# Side-chain changes in a minibinder against the oxidoreductase ffsJ

Target, the FAD-binding PCMH-type domain of the FAD-linked oxidoreductase ffsJ from Aspergillus flavipes: TGSLPAYYIDVQHASDVTAAFHFAAKTNTAISIKNSGHDYNGRSSGPGSLSLRTRTLRSTTYHPSFTPASCKTPTGKAVTLGAGVNFHEVYTFAHENKVTFVGGSGPTVGASGGWVLTGGHGVLSRAYGLGIDRVVEFELVTPDGEHRIANACQNADLFWALRGGGGSTFGVVLSSTHRVEPE

Starting minibinder, 65 residues: MEEIIKAIENVAKKYGARKLIFVNPDGYLLVILRRIKEKYTKYQDFKLSEITPEELKKKLKELLN

Folding the sequences together gives this model.
Amino acid sequence: TGSLPAYYIDVQHASDVTAAFHFAAKTNTAISIKNSGHDYNGRSSGPGSLSLRTRTLRSTTYHPSFTPASCKTPTGKAVTLGAGVNFHEVYTFAHENKVTFVGGSGPTVGASGGWVLTGGHGVLSRAYGLGIDRVVEFELVTPDGEHRIANACQNADLFWALRGGGGSTFGVVLSSTHRVEPE
Amino acid sequence: MEEIIKAIENVAKKYGARKLIFVNPDGYLLVILRRIKEKYTKYQDFKLSEITPEELKKKLKELLN
Repeated sequence: TGSLPAYYIDVQHASDVTAAFHFAAKTNTAISIKNSGHDYNGRSSGPGSLSLRTRTLRSTTYHPSFTPASCKTPTGKAVTLGAGVNFHEVYTFAHENKVTFVGGSGPTVGASGGWVLTGGHGVLSRAYGLGIDRVVEFELVTPDGEHRIANACQNADLFWALRGGGGSTFGVVLSSTHRVEPE
Repeated sequence: MEEIIKAIENVAKKYGARKLIFVNPDGYLLVILRRIKEKYTKYQDFKLSEITPEELKKKLKELLN
């Protein structure tokens, strides 16, 4: 009845997510993903959920010429954004580096909540707002606990699923890399 | 439960490690430790009903070594 205190994992490394996934699988513990630092217990499955907080992944990196892992051809100017970076931080960073995001046709993400999942909820919504056609690489931990880089050249099925917004569970997205244009 | 938490905190402090502690409703404990100088996180789970604070400290020290 009274809820027990729940501890959050402030995700700082892929291995934090790996530990959480392995524990959850072993003990049948539900995982919830939070992008807020202040207020959420994992309530979707009730008390006792293990909460992973990604807001701490705040890195931004500008690439004058980005070549996705295992690819051979550069994609031009790009920005890698940690999962916790919000839109204000993105646009400030882009301005500082004299680049801009060019939005494609902005498809409405389908009404099904099942495909905008754990850890990636804010990241996938953010990617659609910044032009999903311009995402060239995702970094994530899949539910089996494996740290993966997904792009057109490796883990391509996962990459296209993430971009296409399928209804399946993806894991916890740690970062995404987006092509940008000169201001 | 206080003794268990204190045992974890003492080990974390001794080895200069950041810690995270979680307990699920079935009494399973997850301990995550990462020494400041290390790249990867170490972790282990325990059943609270089956471990004493002394046994826990021993196992966590082994994990960090």

The site comprised a target helix carrying S15, D16, A19, F23, K26 and T27, together with the neighbouring strands and loops. The binder laid a β-sheet across it. In the starting model, binder F22, Y28, L30 and D45 surrounded target F23, with D45 also forming a salt bridge to target K26. Near one end of the helix, binder N24 hydrogen-bonded to target T29. Near the other, binder R18, R34 and T41 made hydrogen bonds to a polar patch of target Q12, H13, S15 and D16.

All structures and outcomes described here are model predictions, untested by experiment.

## The turn after strand 1 and the binder's helix

The variant P25->Q came out about level with the starting design in the prediction. Proline, in the loop after strand 1, had rested against target G48, and glutamine did the same. Glycine offers only backbone to pack against, which may explain why such different side chains served equally. The starting design remained the running best.

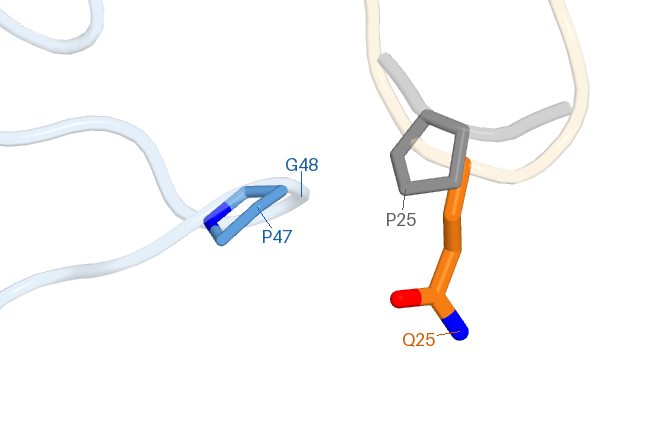
Binder P25->Q beside target P47 and G48, with the old side chain in gray, the new one in orange and target residues in blue. Here and below, any dashes link polar atoms that lie close in one sampled model; the description keeps to bonds found in a majority of the models.

K6->R, in the binder's first helix, gave a poorer predicted binder and was dropped. The lysine had made no consistent contact with the target, and with arginine the binder could no longer be placed reliably. The positive charge was conserved, and the contacts do not explain the loss.

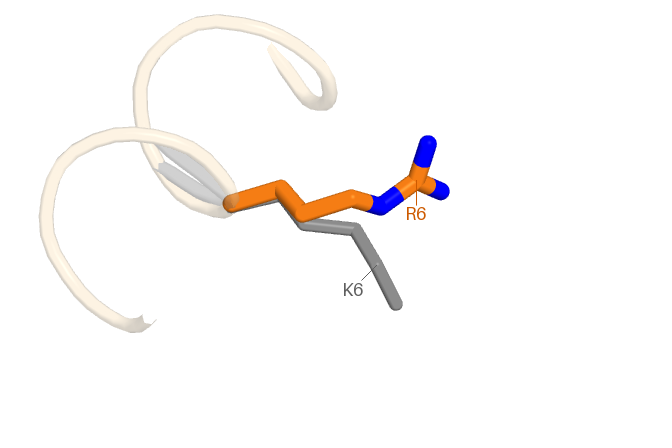
Binder K6->R laid onto the earlier design's pose, with no target residue near enough to draw.

## The sheet around target F23 and T29

With L30->I in strand 2, predicted binding was weaker, so leucine stayed. It had lain against the ring of target F23, whereas the isoleucine variant had no dependable binding pose. The two side chains are equal in size and both hydrophobic, but isoleucine branches next to the backbone. The result suggests that shape mattered at this aromatic contact.

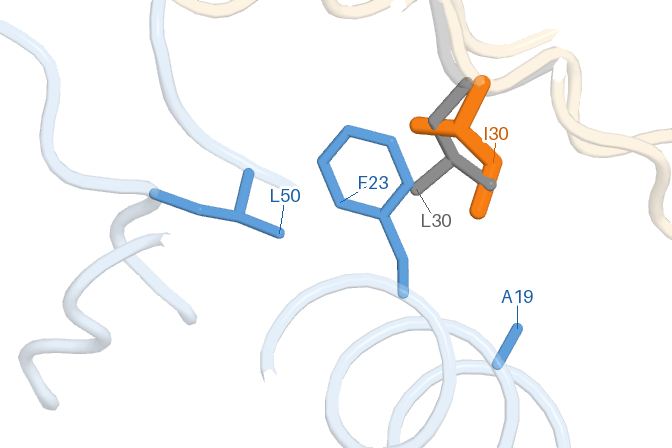
Binder L30->I with target A19, F23 and L50.

N24->F, at the end of strand 1, came out behind the running best in the prediction and was set aside. Asparagine had hydrogen-bonded to target T29, and with phenylalanine the arrangement of the complex became uncertain. A phenyl ring cannot replace an amide's hydrogen bond, and its bulk may have added to the cost.

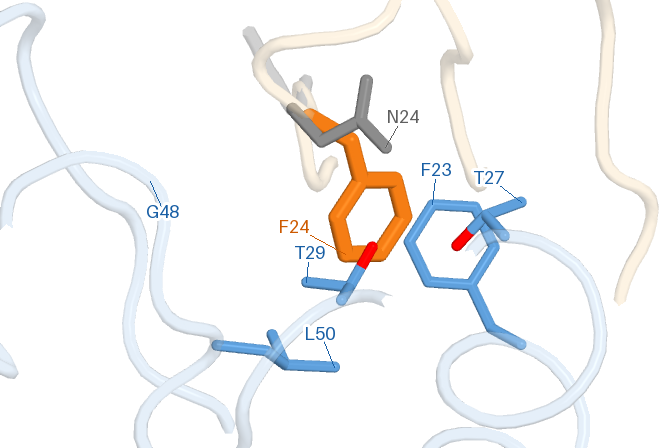
Binder N24->F laid onto the earlier design's pose, among target F23, T27, T29, G48 and L50.

The strand 2 mutation Y28->D made a poorer predicted binder and was not kept. Tyrosine had covered target F23 and T27, while the aspartate variant could not be positioned with confidence. A short carboxylate offers little packing surface and is costly to bury beside a phenylalanine, either of which could have contributed.

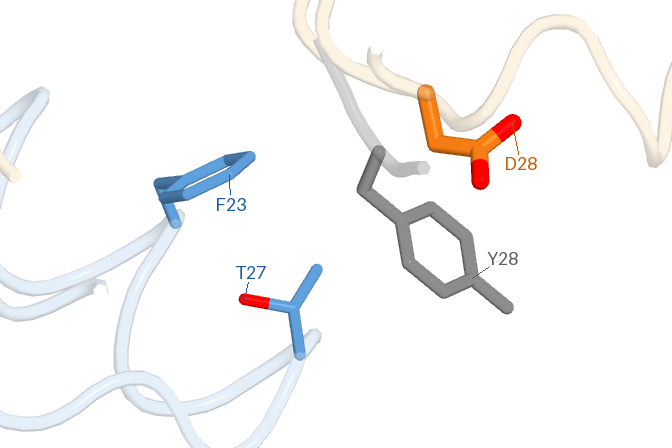
Binder Y28->D laid onto the earlier design's pose, next to target F23 and T27.

Y28->L, at the same position, also weakened predicted binding. Again, tyrosine's packing against target F23 and T27 gave way to an uncertain pose. Leucine is uncharged and hydrophobic, so charge alone could not account for both results. More likely, the position benefited from the reach and flat face of the tyrosine ring, which was retained.

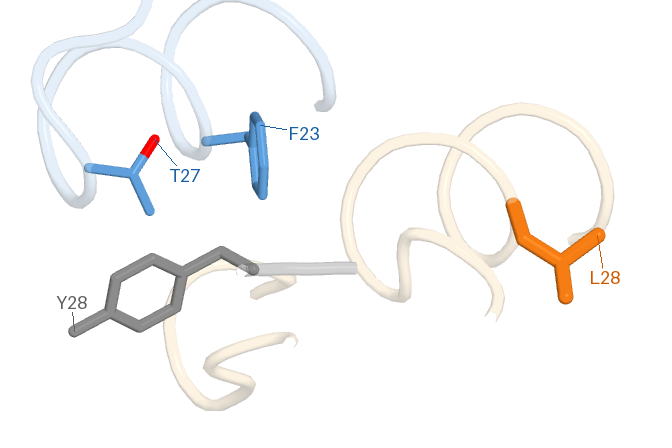
Binder Y28->L laid onto the earlier design's pose, next to target F23 and T27.

## Strand 1 beside target Y7 and Q12

I21->V left predicted binding essentially unchanged. This strand 1 isoleucine had only grazed target Y7, and the shorter valine made no lasting contact. So marginal a contact apparently contributed little, and the mutation was not carried forward.

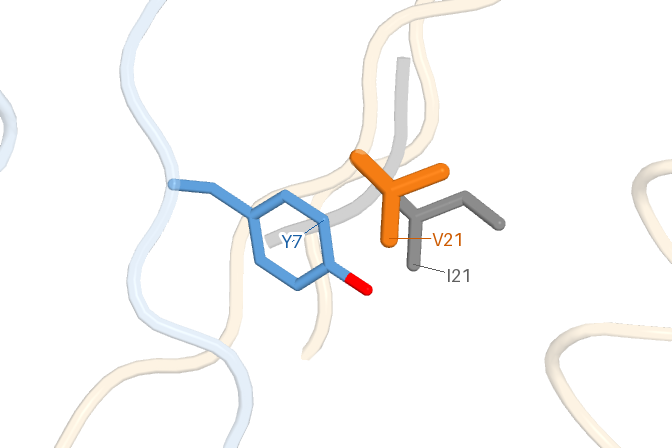
Binder I21->V near target Y7.

R18->Y, earlier in the same strand, was predicted to bind about as well as the running best. Arginine's hydrogen bond to target Q12 was replaced by tyrosine packing against that residue, and binder R34 gained a salt bridge to target D16. These changes may have offset one another. The starting design was still the running best.

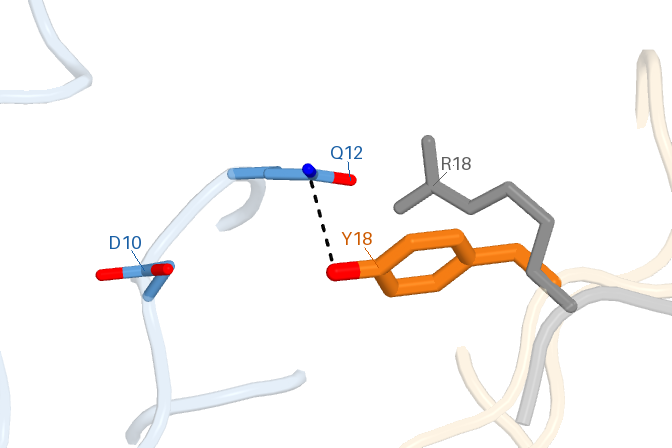
Binder R18->Y with target D10 and Q12.

## The loop before strand 3 and the two ends of the target helix

E38->D, in the loop between strands 2 and 3, came out ahead in the prediction and became the running best. Neither glutamate nor aspartate held a steady contact with the target, so the contacts leave the gain unexplained. The shorter side chain kept the negative charge and might have suited the loop's conformation better.

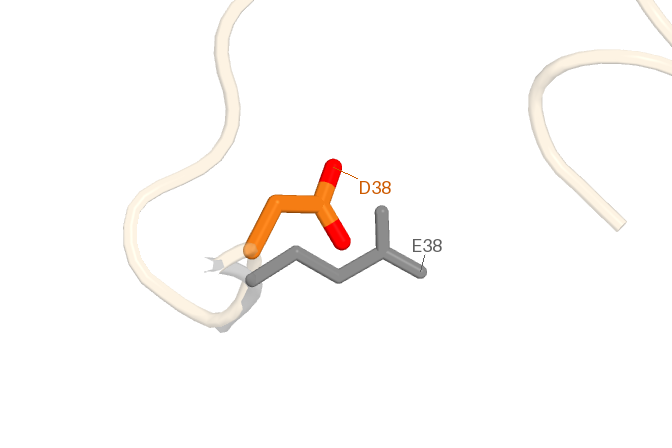
Binder E38->D, with no target residue near enough to draw.

Adding T41->S in the same loop made predicted binding stronger. Serine preserved what threonine had done: a backbone hydrogen bond to target S15, further hydrogen bonds to S15 and D16, and packing against S15. Elsewhere, binder K39 gained a backbone hydrogen bond with target H13, and binder I32 lost its packing against target I9. Removing a methyl group while keeping the hydroxyl may have let the loop settle more comfortably on the polar patch. The running best now carried D38 and S41.

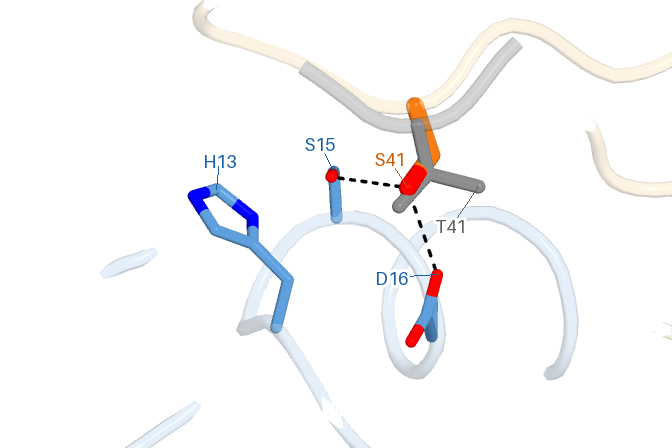
Binder T41->S with target H13, S15 and D16.

On that background, N24->S in strand 1 gave a much poorer predicted binder and was discarded. Where asparagine had hydrogen-bonded to target T29, the serine variant yielded no trustworthy pose. Serine can form hydrogen bonds too, but it is shorter and lacks the amide. Since a large nonpolar residue and a small polar one both fell behind here, asparagine's particular reach and bonding geometry probably mattered.

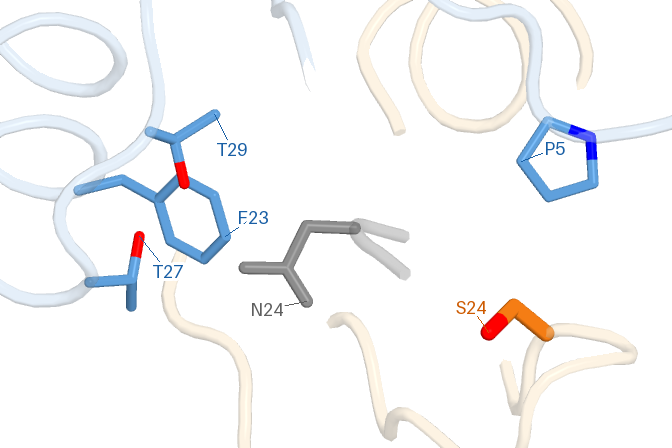
Binder N24->S laid onto the earlier design's pose, with target P5, F23, T27 and T29.

The loop mutation Y40->K made little difference to predicted binding, and tyrosine was kept. Its ring had packed against target H13 and S15, which lysine only brushed. That packing seemed dispensable, at least with another long side chain in its place.

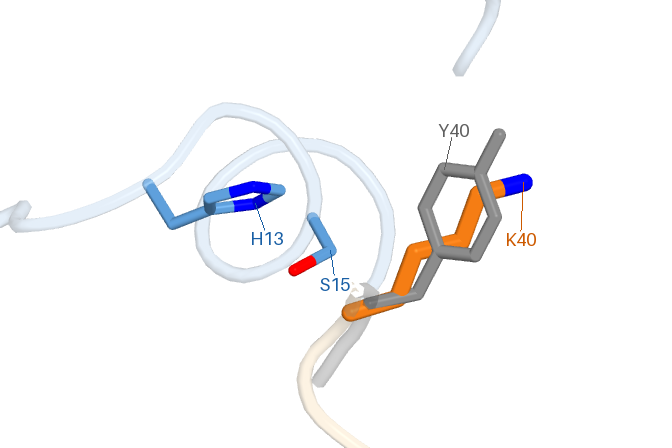
Binder Y40->K beside target H13 and S15.

I32->E, in strand 2, produced a better predicted binder and joined D38 and S41 in the running best. Isoleucine had packed against target A19, whereas glutamate sat close to target D16, a pairing of like charges that would normally be unfavourable. However, the binder also shifted on the target. Binder F22 gained packing with target G48, binder K39 with target H13, and binder Y43 formed a hydrogen bond to target D16. Binder R18 lost its hydrogen bond and packing with target Q12, as well as a salt bridge to target D16. The benefit may have come from this rearrangement, since the glutamate's own contact does not account for it.

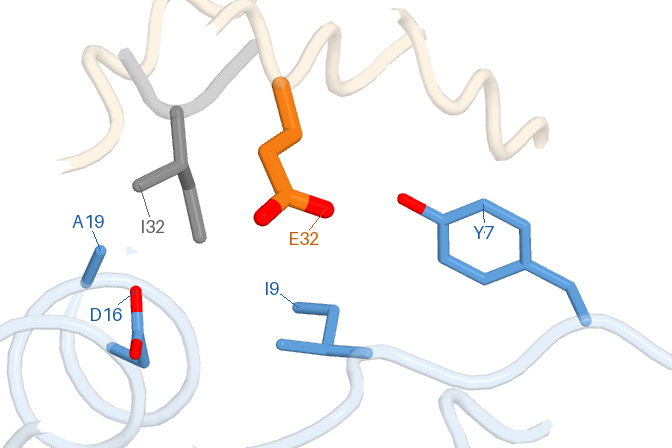
Binder I32->E with target Y7, I9, D16 and A19.

## Strand 1 along target Y7 to I9

With L20->F, predicted binding stayed about the same. In the running best, this strand 1 leucine lay against target Y7, and phenylalanine spread across target A6, Y7, Y8, I9 and L50. Binder N24 gained a hydrogen bond to the backbone of target T27 and binder L30 reached target L50, while binder F22 lost its packing with target Y7. The broader contact brought no clear advantage, and leucine stayed.

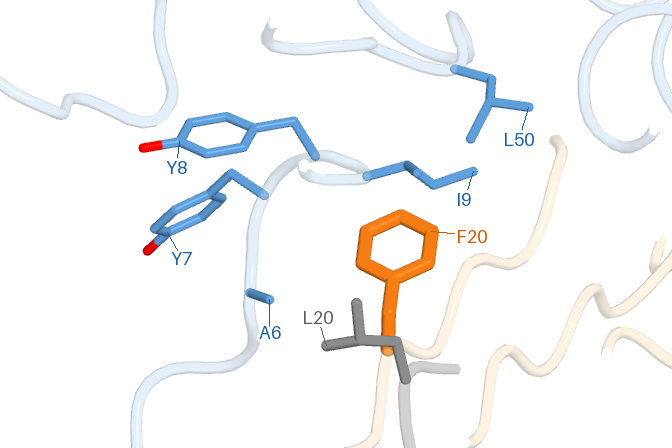
Binder L20->F with target A6, Y7, Y8, I9 and L50.

Next door, I21->W came out level with the running best in the prediction and was not adopted. Isoleucine had skimmed target Y7, and even tryptophan only lightly met target Y7 and R43. Side chains alternate faces along a strand, so position 21 probably pointed away from the main interface, consistent with the neutral result for valine.

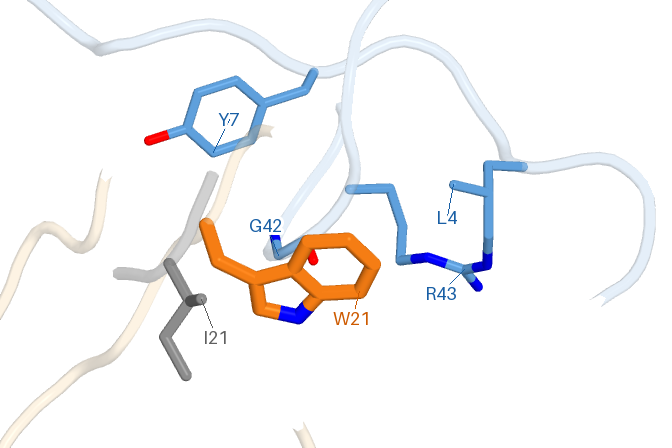
Binder I21->W with target L4, Y7, G42 and R43.

L20->A was neither a clearly better nor a clearly poorer predicted binder, and the running best stood. Leucine's packing against target Y7 gave way to a faint contact between alanine and target Y8. As both enlarging and trimming the side chain were neutral, position 20 appeared to contribute little despite facing the target.

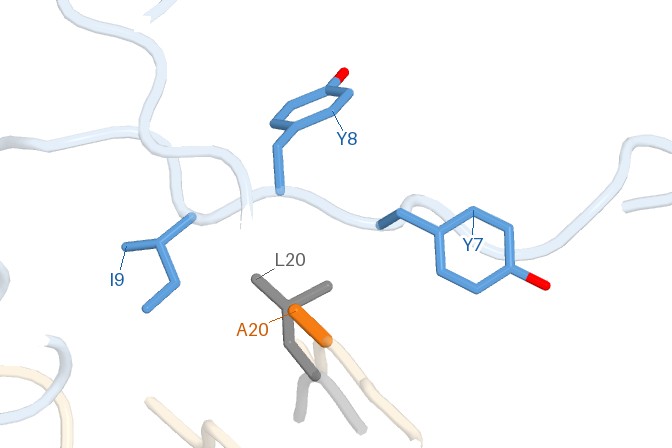
Binder L20->A with target Y7, Y8 and I9.

## What the site asks of a binder

The best design overall carried I32->E, E38->D and T41->S. It was a far better predicted binder than the start, with a confidently modelled interface.

Its sequence: MEEIIKAIENVAKKYGARKLIFVNPDGYLLVELRRIKDKYSKYQDFKLSEITPEELKKKLKELLN

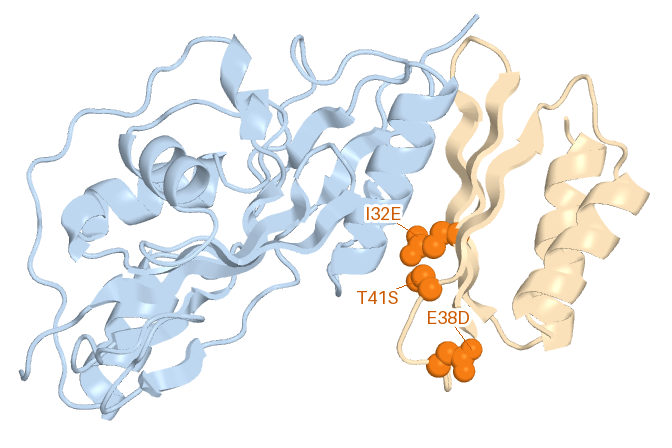
The whole final complex, with the target in pale blue, the binder in pale orange and the side chains that differ from the start as orange spheres.

The predictions favoured a closely fitted hydrophobic cluster around target F23, with tyrosine at binder position 28 and leucine at 30, beside an asparagine at 24 to hydrogen-bond with target T29. Every replacement tried at these positions weakened predicted binding. Binder F22 and Y43 supplied further aromatic packing, and binder D45 paired with target K26, although none of these was varied.

Toward the polar end of the site, the predictions favoured serine at binder position 41, aspartate at 38 and glutamate at 32. Their benefits may have been indirect: D38 had no steady target contact, S41's earlier hydrogen bonds were not among the main contacts of the final model, and E32 came with a shifted pose in which binder Y43 bonded to target D16. E32 was tested only alongside the other two, and is no general argument for pairing like charges.

Binder positions 18, 20, 21, 25 and 40 tolerated the substitutions tried, and extra bulk at 20 or 21 earned no predicted gain. The changes to avoid, by these predictions, were removing the amide at 24, losing the aromatic ring at 28, moving the branch point at 30 and, for reasons the contacts did not reveal, placing arginine at 6.